Editing an antibody against the Clostridium regulator SinR

One leucine stood out on the target, the HTH-type transcriptional regulator SinR from Clostridium: a hydrophobic side chain on a helix crowded with charged residues. The binder facing it was an antibody Fv with a heavy and a light chain. Every structure and every effect on binding described here was predicted by computation, not measured.

Target sequence: MRVKEKRLKRKIKQNELARRVGVSREYIRLIEKGIARNPNNELMKKISDILECSIEELFFSQKEERNNDE

Starting antibody: VH: QVQLPESGPRLVKPSETLSLTCSVSGESISSGTSIWTWIRQHPGKGLEWIGNIFSSGLTLYSPSLKTRLTISIDTSKNQFYLRLNSATAADTAVYYCAREPMYYYRRDSGDYGFSVWGQGTTVTVSS VL: DIVMTQSPLSLPVTPGEPASISCRSSQSPLEPDDPSSVDWYLQKPGQSPQLLIYLTSNRASGVPDRFSGSGSGTYFTLKISRVEAEDVGVYYCMQELNDIYTFGQGTKVEIK

The two are predicted to dock like this:
């Protein structure tokens, strides 16, 4: 996941992103570390809009395929 | 096994630049799987986070040091660096480099937080 | 500006007895539903720090069961159920908040 790096490039603090999407700052932190792995589609879209970065780039990196191969 | 030896001058004169190198082995910095960190420990005091750098060159700095601080990376040498301008006696400390995993998938790693540290190097700022 | 305050700063212990270290964050109450976590590090004499506990209560790999962490909000505790001679050193709590990493002052645990 690339949420932390993309957020930092836009100079947005964790608590600011959390406030804007309506979740706790700690939940944003856990998303960034890959510990909270399944944010819902609404939350992913809000983060994508704020960071001006596609859901694919933020949550499904080249190292982590978004396909159903589990 | 990841190792992070620190190197650089052990004595720095006041007003000069404190410069250190962390040489990374056992992991490629260019892989982008870790965040590379400088932490220092003042004599008789505790640990202080200085800052970190991503493989992309993106940096985060401690607010107290930000105006004097540069952290940089050279992926071809697998090294990252600390430069602290205008050194004073207050910068006397043991300097550590450390590694934080970028991503904590359970299947990929059991490591968390600052999971690997260098052995530390003492830098004295004195005339 | 987050300050992590540890208590006590010095903790002499007898082997076999329990020990407890507290850590308090000056985290702003402006985010009332923003629970935090802390990590705990041990620096043994002559060694670099090592991770003991992450996310408040999870033991790092190889850390004995006698170490446990707990807490929530702004107050956290590290407990050692039965101190052993190898447990001497300086214990640090650490919090990552808004991309800033802040360590407590350290608690020196020593045999007495």
């Amino acid at each position: 996941m690339r949420v932390k790096e993309k957020r930092l490039k836009r100079k947005i603090k964790q608590n600011e992103l959390a406030r804007r999407v309506g979740v706790s700052r700690e939940y944003i932190r856990l998303i960034e570390k890959g510990i909270a792995r399944n944010p819902n589609n609404e939350l992913m879209k809000k983060i994508s809009d704020i960071l001006e970065c596609s859901i694919e780039e933020l949550f499904f990196s080249q190292k982590e395929e978004r396909n159903n191969d589990e | 096994q990841v190792q992070l030896p620190e190197s650089g001058p052990r004595l720095v004169k006041p007003s000069e630049t404190l410069s250190l190198t962390c040489s990374v082995s056992g992991e490629s910095i260019s892989s982008g799987t870790s965040i590379w960190t400088w932490i220092r420990q003042h004599p008789g005091k505790g640990l202080e986070w200085i800052g970190n750098i991503f493989s992309s060159g993106l940096t985060l700095y401690s607010p107290s040091l930000k105006t004097r601080l540069t952290i940089s990376i050279d992926t071809s040498k697998n090294q990252f660096y600390l430069r602290l301008n205008s050194a004073t006696a207050a910068d006397t400390a043991v300097y550590y480099c450390a590694r934080e995993p970028m991503y904590y998938y359970r299947r990929d790693s059991g490591d968390y937080g600052f999971s690997v540290w260098g052995q530390g190097t003492t830098v004295t700022v004195s005339s | 500006d987050i300050v992590m305050t540890q208590s006590p700063l010095s903790l002499p212990v007898t082997p076999g007895e329990p020990a407890s270290i507290s850590c308090r964050s000056s985290q702003s109450p402006l985010e009332p539903d923003d629970p935090s976590s802390v990590d705990w590090y041990l620096q043994k004499p002559g060694q670099s720090p090592q991770l003991l506990i992450y996310l408040t209560s999870n033991r790092a790999s190889g850390v004995p069961d006698r170490f446990s962490g707990s807490g929530s909000g702004t107050y956290f505790t590290l407990k050692i159920s039965r101190v052993e001679a190898e447990d001497v050193g300086v214990y640090y709590c650490m919090q990552e908040l808004n991309d800033i990493y802040t360590f407590g002052q350290g608690t020196k645990v020593e045999i007495k």

Numbering ran sequentially along each chain, without an antibody numbering scheme. At the start, the heavy CDR-H2 loop gathered around that leucine, target Leu8, while CDR-H3 lay along target Lys33, Ile35 and Arg37. The light chain met the helix bearing target Arg25 and Arg29 and reached across to target Lys4 and Gln14. Each candidate was made from the working design, the best so far, and compared with it. Only predicted improvements were carried forward.

The first candidate changed heavy serine 56 to glycine, in CDR-H2, and was predicted to bind about as well. Serine had hydrogen-bonded to target Glu5, which glycine scarcely reached, and light Asp34 also lost its bond to the backbone of target Arg25. Neither bond seemed essential. Serine stayed.

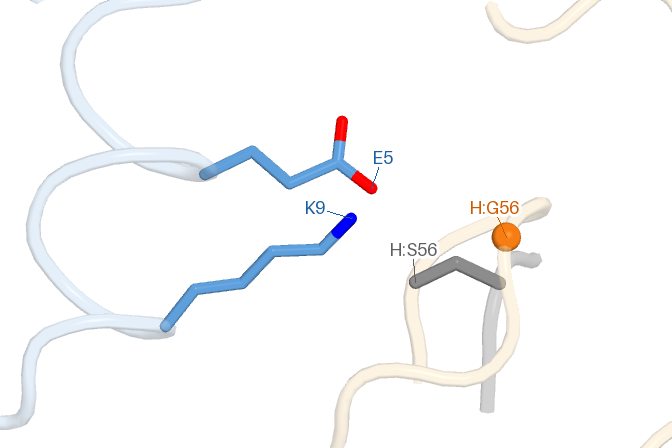
Heavy serine 56 to glycine, with the old side chain in gray, the new residue in orange and target Glu5 and Lys9 in blue. In every panel, a dashed line is a polar contact in that particular model; the text counts only contacts that most of the models share.

Changing light glutamate 96 to isoleucine, in CDR-L3, gave a candidate that badly underperformed in silico. Glutamate had formed salt bridges with target Lys4, Arg29 and Lys33, whereas the variant could not be placed reliably. A hydrocarbon side chain presumably left those clustered positive charges without a partner.

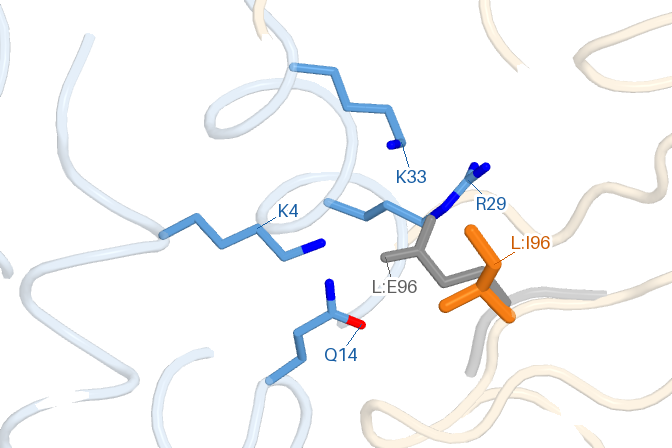
Light glutamate 96 to isoleucine, overlaid on the earlier pose with target Lys4, Arg29 and Lys33.

Light glutamate 96 to tyrosine was predicted to bind far worse. No dependable complex emerged. Tyrosine can form hydrogen bonds, but its bulky, neutral side chain was probably a poor substitute for a carboxylate among basic residues.

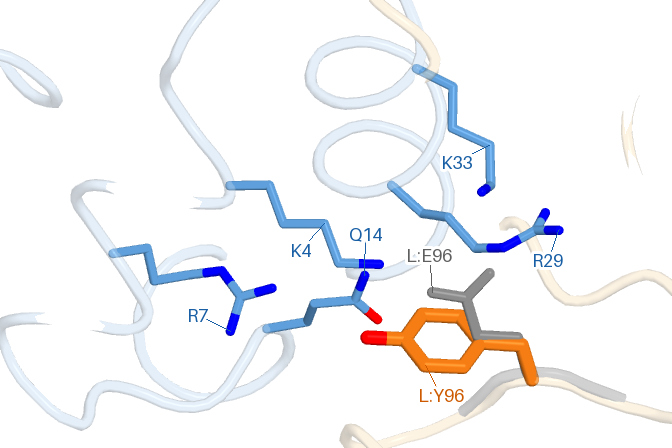
Light glutamate 96 to tyrosine, overlaid on the earlier pose with target Lys4, Arg7, Arg29 and Lys33.

With light glutamate 96 to lysine, predicted binding was far worse, and the antibody's placement was uncertain. In the old arrangement, lysine would have brought a positive charge into an already positive cluster, likely turning attraction into repulsion. The working design kept its glutamate.

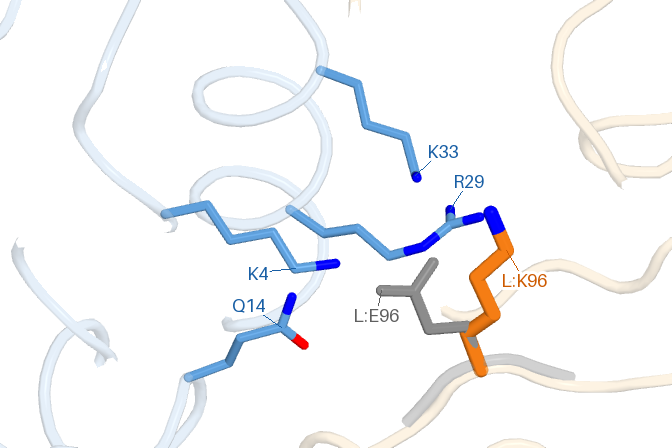
Light glutamate 96 to lysine, overlaid on the earlier pose with target Lys4, Arg29 and Lys33.

In CDR-L2, light leucine 55 to lysine performed about the same in silico. Leucine had rested against target Ile35, and lysine leaned on target Leu30 instead. Light Glu96 gained packing against target Arg29 and light Tyr101 a hydrogen bond to target Lys4, but heavy Tyr104 lost its hold on target Lys33 and Ile35. Gains and losses may have cancelled, and the edit was set aside.

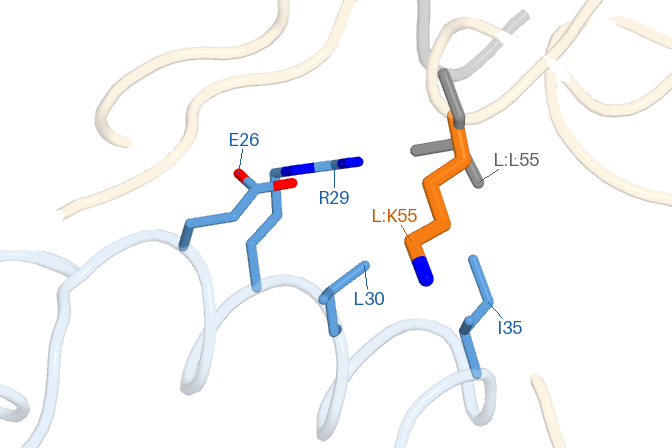
Light leucine 55 to lysine, beside target Leu30 and Ile35.

A candidate combining heavy leucine 58 to isoleucine, heavy tyrosine 104 to valine and light aspartate 99 to asparagine was predicted to bind far worse. Previously, heavy Leu58 had touched target Glu5 and Leu8, and heavy Tyr104 had lain against target Lys33 and Ile35, bonding to the former backbone to backbone. Light Asp99 had made a salt bridge with target Arg7, which neutral asparagine cannot do. Altered packing or lost charge could have been responsible, but the new pose was unreliable and the edits could not be separated.

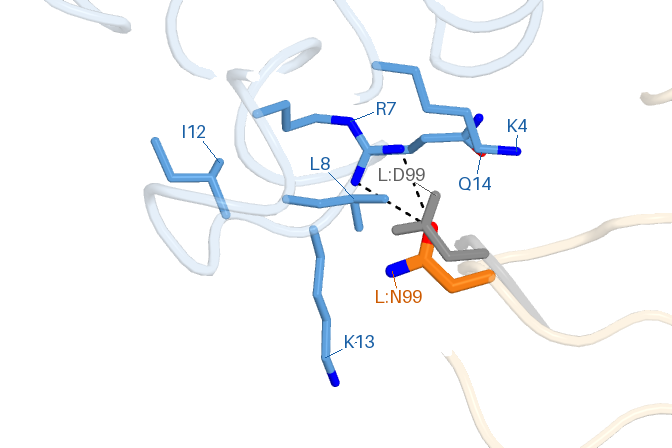
Light aspartate 99 to asparagine, near target Lys4, Arg7 and Leu8.

Light proline 35 to tyrosine, in CDR-L1, outperformed the working design in silico and was carried forward. Both residues only grazed target Arg25 and Glu26, so the contacts did not explain the gain. Proline restricts the backbone, and replacing it may have let the loop settle more comfortably.

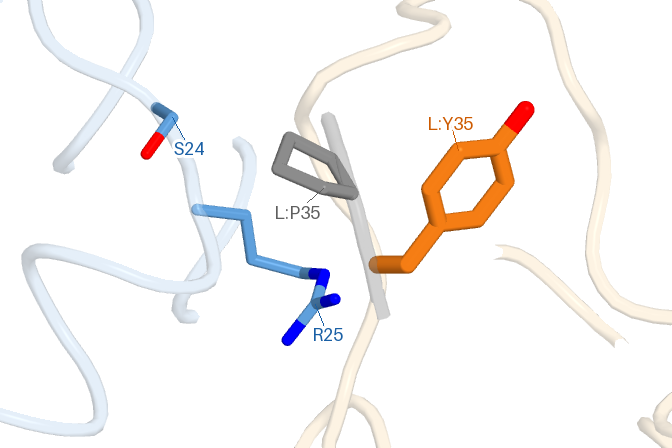
Light proline 35 to tyrosine, near target Ser24 and Arg25.

Changing heavy phenylalanine 54 to aspartate, in CDR-H2, made predicted binding far worse. The ring had covered target Lys4, Glu5 and Leu8, and without it no trustworthy arrangement was found. Aspartate probably offered too little nonpolar surface for the leucine while bringing a like charge toward target Glu5.

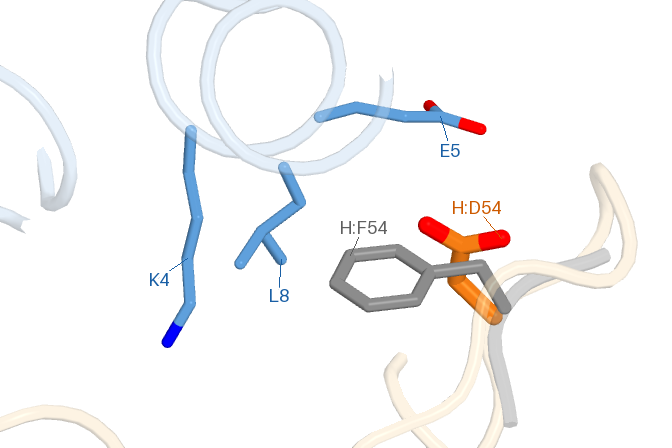
Heavy phenylalanine 54 to aspartate, overlaid on the earlier pose with target Lys4, Glu5 and Leu8.

Light leucine 55 to isoleucine was predicted to bind better and joined the working design. Where leucine had contacted target Ile35 and lysine had reached target Leu30, isoleucine touched both. Its branch sits closer to the backbone, a shape that may have suited this small hydrophobic patch. Elsewhere, light Asn98 gained a hydrogen bond to the backbone of target Gln14.

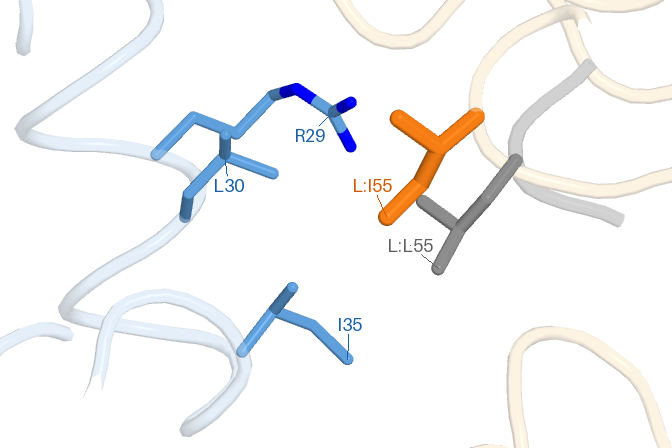
Light leucine 55 to isoleucine, with target Arg29, Leu30 and Ile35.

In CDR-H3, heavy tyrosine 103 to asparagine left predicted binding essentially unchanged. Tyrosine had packed against target Met1, Gly34 and Glu65, while asparagine merely brushed target Met1, Lys33 and Gly34. The ring's contacts apparently contributed little, a reminder that touching a target need not mean gripping it. The edit was not kept.

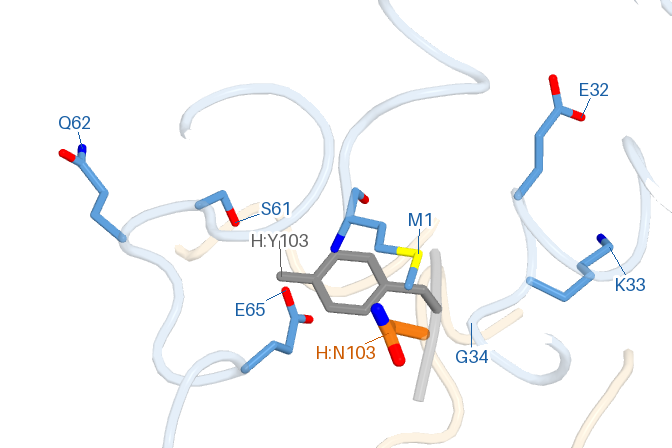
Heavy tyrosine 103 to asparagine, with target Met1, Lys33, Gly34 and Glu65.

Together, heavy leucine 60 to phenylalanine, heavy tyrosine 112 to aspartate and light glutamate 96 to serine underperformed by a wide margin in silico. The antibody took a different orientation, with heavy position 60 moving from target Leu8 to Leu30. Heavy Tyr112 had hydrogen-bonded to target Arg29 and rested on Lys33 and Ile35, whereas aspartate paired with target Arg25. Light Ser96 made hydrogen bonds to target Glu26 and Arg29 in place of the salt bridges. Earlier candidates made the missing glutamate a plausible cause, though this one did not isolate it.

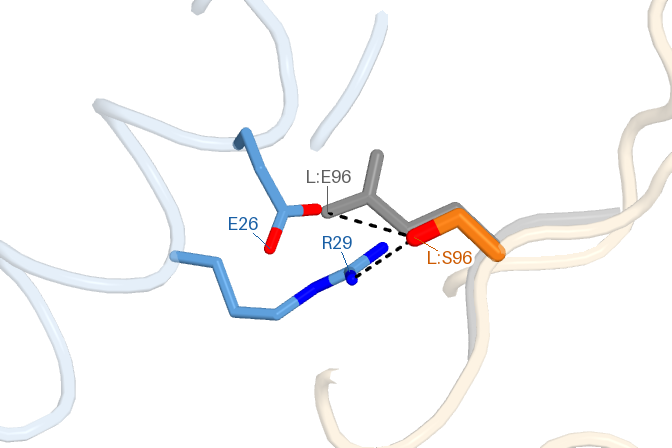
Light glutamate 96 to serine near target Glu26 and Arg29, with the old binder overlaid on the new pose.

The next candidate carried heavy tyrosine 104 to leucine, light leucine 97 to valine and light aspartate 99 to asparagine, and was predicted to bind far worse. The original residues had supplied, respectively, a backbone hydrogen bond with target Lys33, packing against target Arg25 and a salt bridge with target Arg7. The new contacts were too uncertain to read. As before, heavy Tyr104 and light Asp99 had been replaced together, which cast suspicion on both edits without singling out either.

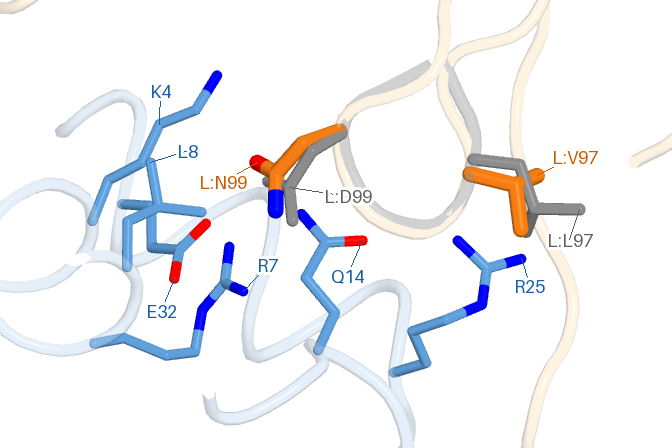
Light aspartate 99 to asparagine and light leucine 97 to valine, with target Arg7, Arg25 and Glu32.

Combining heavy tyrosine 103 to aspartate, light serine 36 to glycine and light leucine 97 to isoleucine gave better predicted binding, and all three edits were kept. Heavy Asp103 gave up the ring's packing and only skimmed target Lys33, Gly34 and Arg37. Light Gly36, like serine, hardly met target Arg25 and Glu26, and light Ile97 preserved leucine's contact with target Arg25. The backbone of light Asp34 gained a hydrogen bond to that arginine. A more flexible CDR-L1 or an acid near basic residues might have helped, but no single edit could be credited.

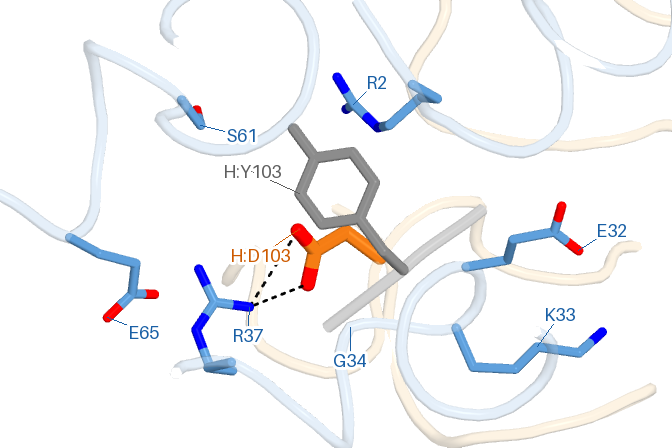
Heavy tyrosine 103 to aspartate, with target Lys33, Gly34 and Arg37.

Heavy phenylalanine 54 to glutamate underperformed severely in silico. Glutamate made no lasting contact where the ring had covered target Lys4, Glu5 and Leu8. The antibody shifted, losing hydrogen bonds to target Glu5, Arg25 and the Lys33 backbone, although light Tyr101 gained one to target Lys33. Together with the aspartate result, this suggested that an acid of either length could not replace the ring's packing.

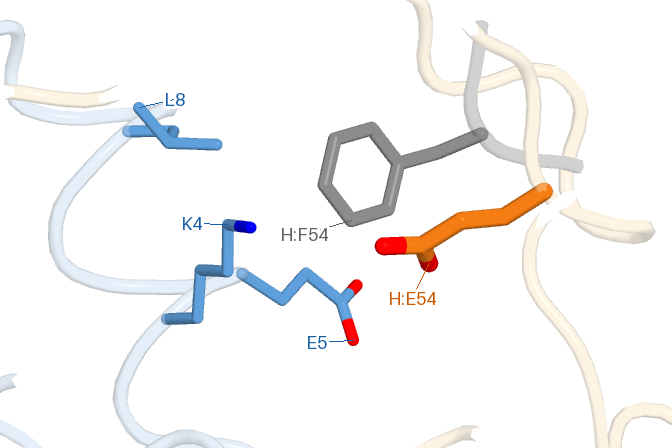
Heavy phenylalanine 54 to glutamate, with target Lys4, Glu5 and Leu8.

With light asparagine 98 to threonine, in CDR-L3, the antibody was predicted to bind worse. Asparagine had hydrogen-bonded to the backbone of target Gln14 and Asn15, and its own backbone had bonded to target Gln14. Threonine made only glancing contact with target Gln14 and Arg25. Its short, branched side chain probably lacked the amide's reach and geometry.

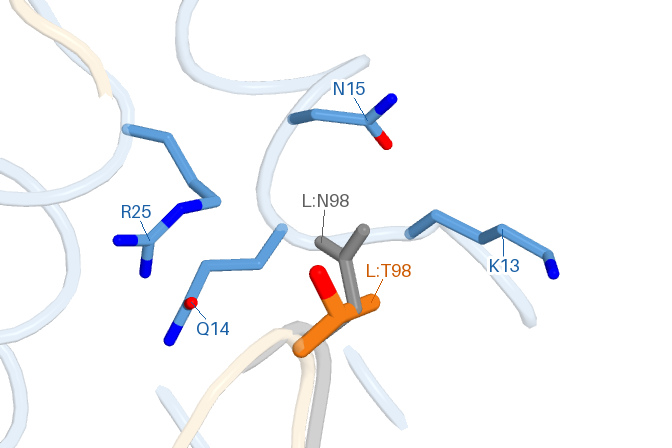
Light asparagine 98 to threonine, with target Lys13, Gln14, Asn15 and Arg25.

Heavy leucine 60 to isoleucine came out about level with the working design in silico. Either isomer rested against target Leu8, suggesting some tolerance of shape there. Light Asn98 picked up contact with target Lys13, while light Ile97 lost its packing against target Arg25. Leucine stayed.

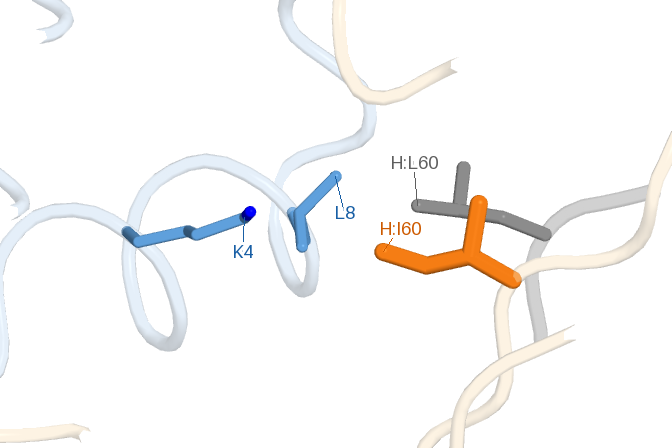
Heavy leucine 60 to isoleucine, beside target Lys4 and Leu8.

The best design overall carried heavy tyrosine 103 to aspartate and, in the light chain, proline 35 to tyrosine, serine 36 to glycine, leucine 55 to isoleucine and leucine 97 to isoleucine. It was predicted to bind far better than the starting antibody, with moderate confidence in the modelled interface.

Final antibody: VH: QVQLPESGPRLVKPSETLSLTCSVSGESISSGTSIWTWIRQHPGKGLEWIGNIFSSGLTLYSPSLKTRLTISIDTSKNQFYLRLNSATAADTAVYYCAREPMDYYRRDSGDYGFSVWGQGTTVTVSS VL: DIVMTQSPLSLPVTPGEPASISCRSSQSPLEPDDYGSVDWYLQKPGQSPQLLIYITSNRASGVPDRFSGSGSGTYFTLKISRVEAEDVGVYYCMQEINDIYTFGQGTKVEIK

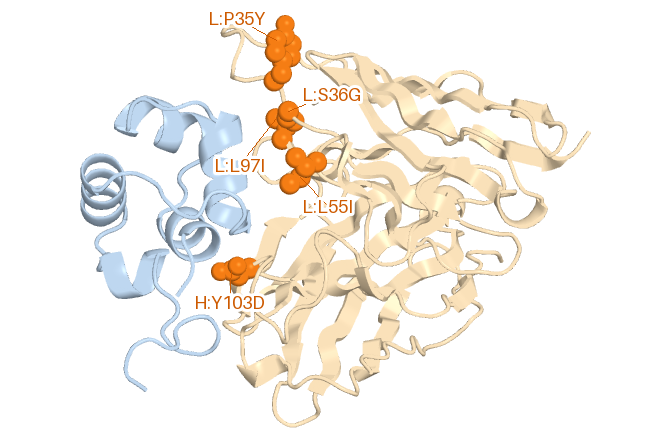
The final complex, with the target in pale blue, the antibody in pale orange and the side chains that differ from the start as orange spheres.

The predictions favored a binder with glutamate at light 96 among target Lys4, Arg29 and Lys33, a broad nonpolar ring at heavy 54 against target Leu8, and an amide at light 98 reaching the backbone of target Gln14 and Asn15. Around these, they favored isoleucine at light 55 beside target Ile35 and tyrosine over proline at light 35, and accepted leucine or isoleucine at heavy 60. Heavy Tyr104 and light Asp99 looked worth keeping, though only on the evidence of combined edits, while heavy 56 and 103 tolerated change. The edits to avoid, by these predictions, were removing or reversing the charge at light 96, putting an acid at heavy 54 and trading the amide at light 98 for threonine.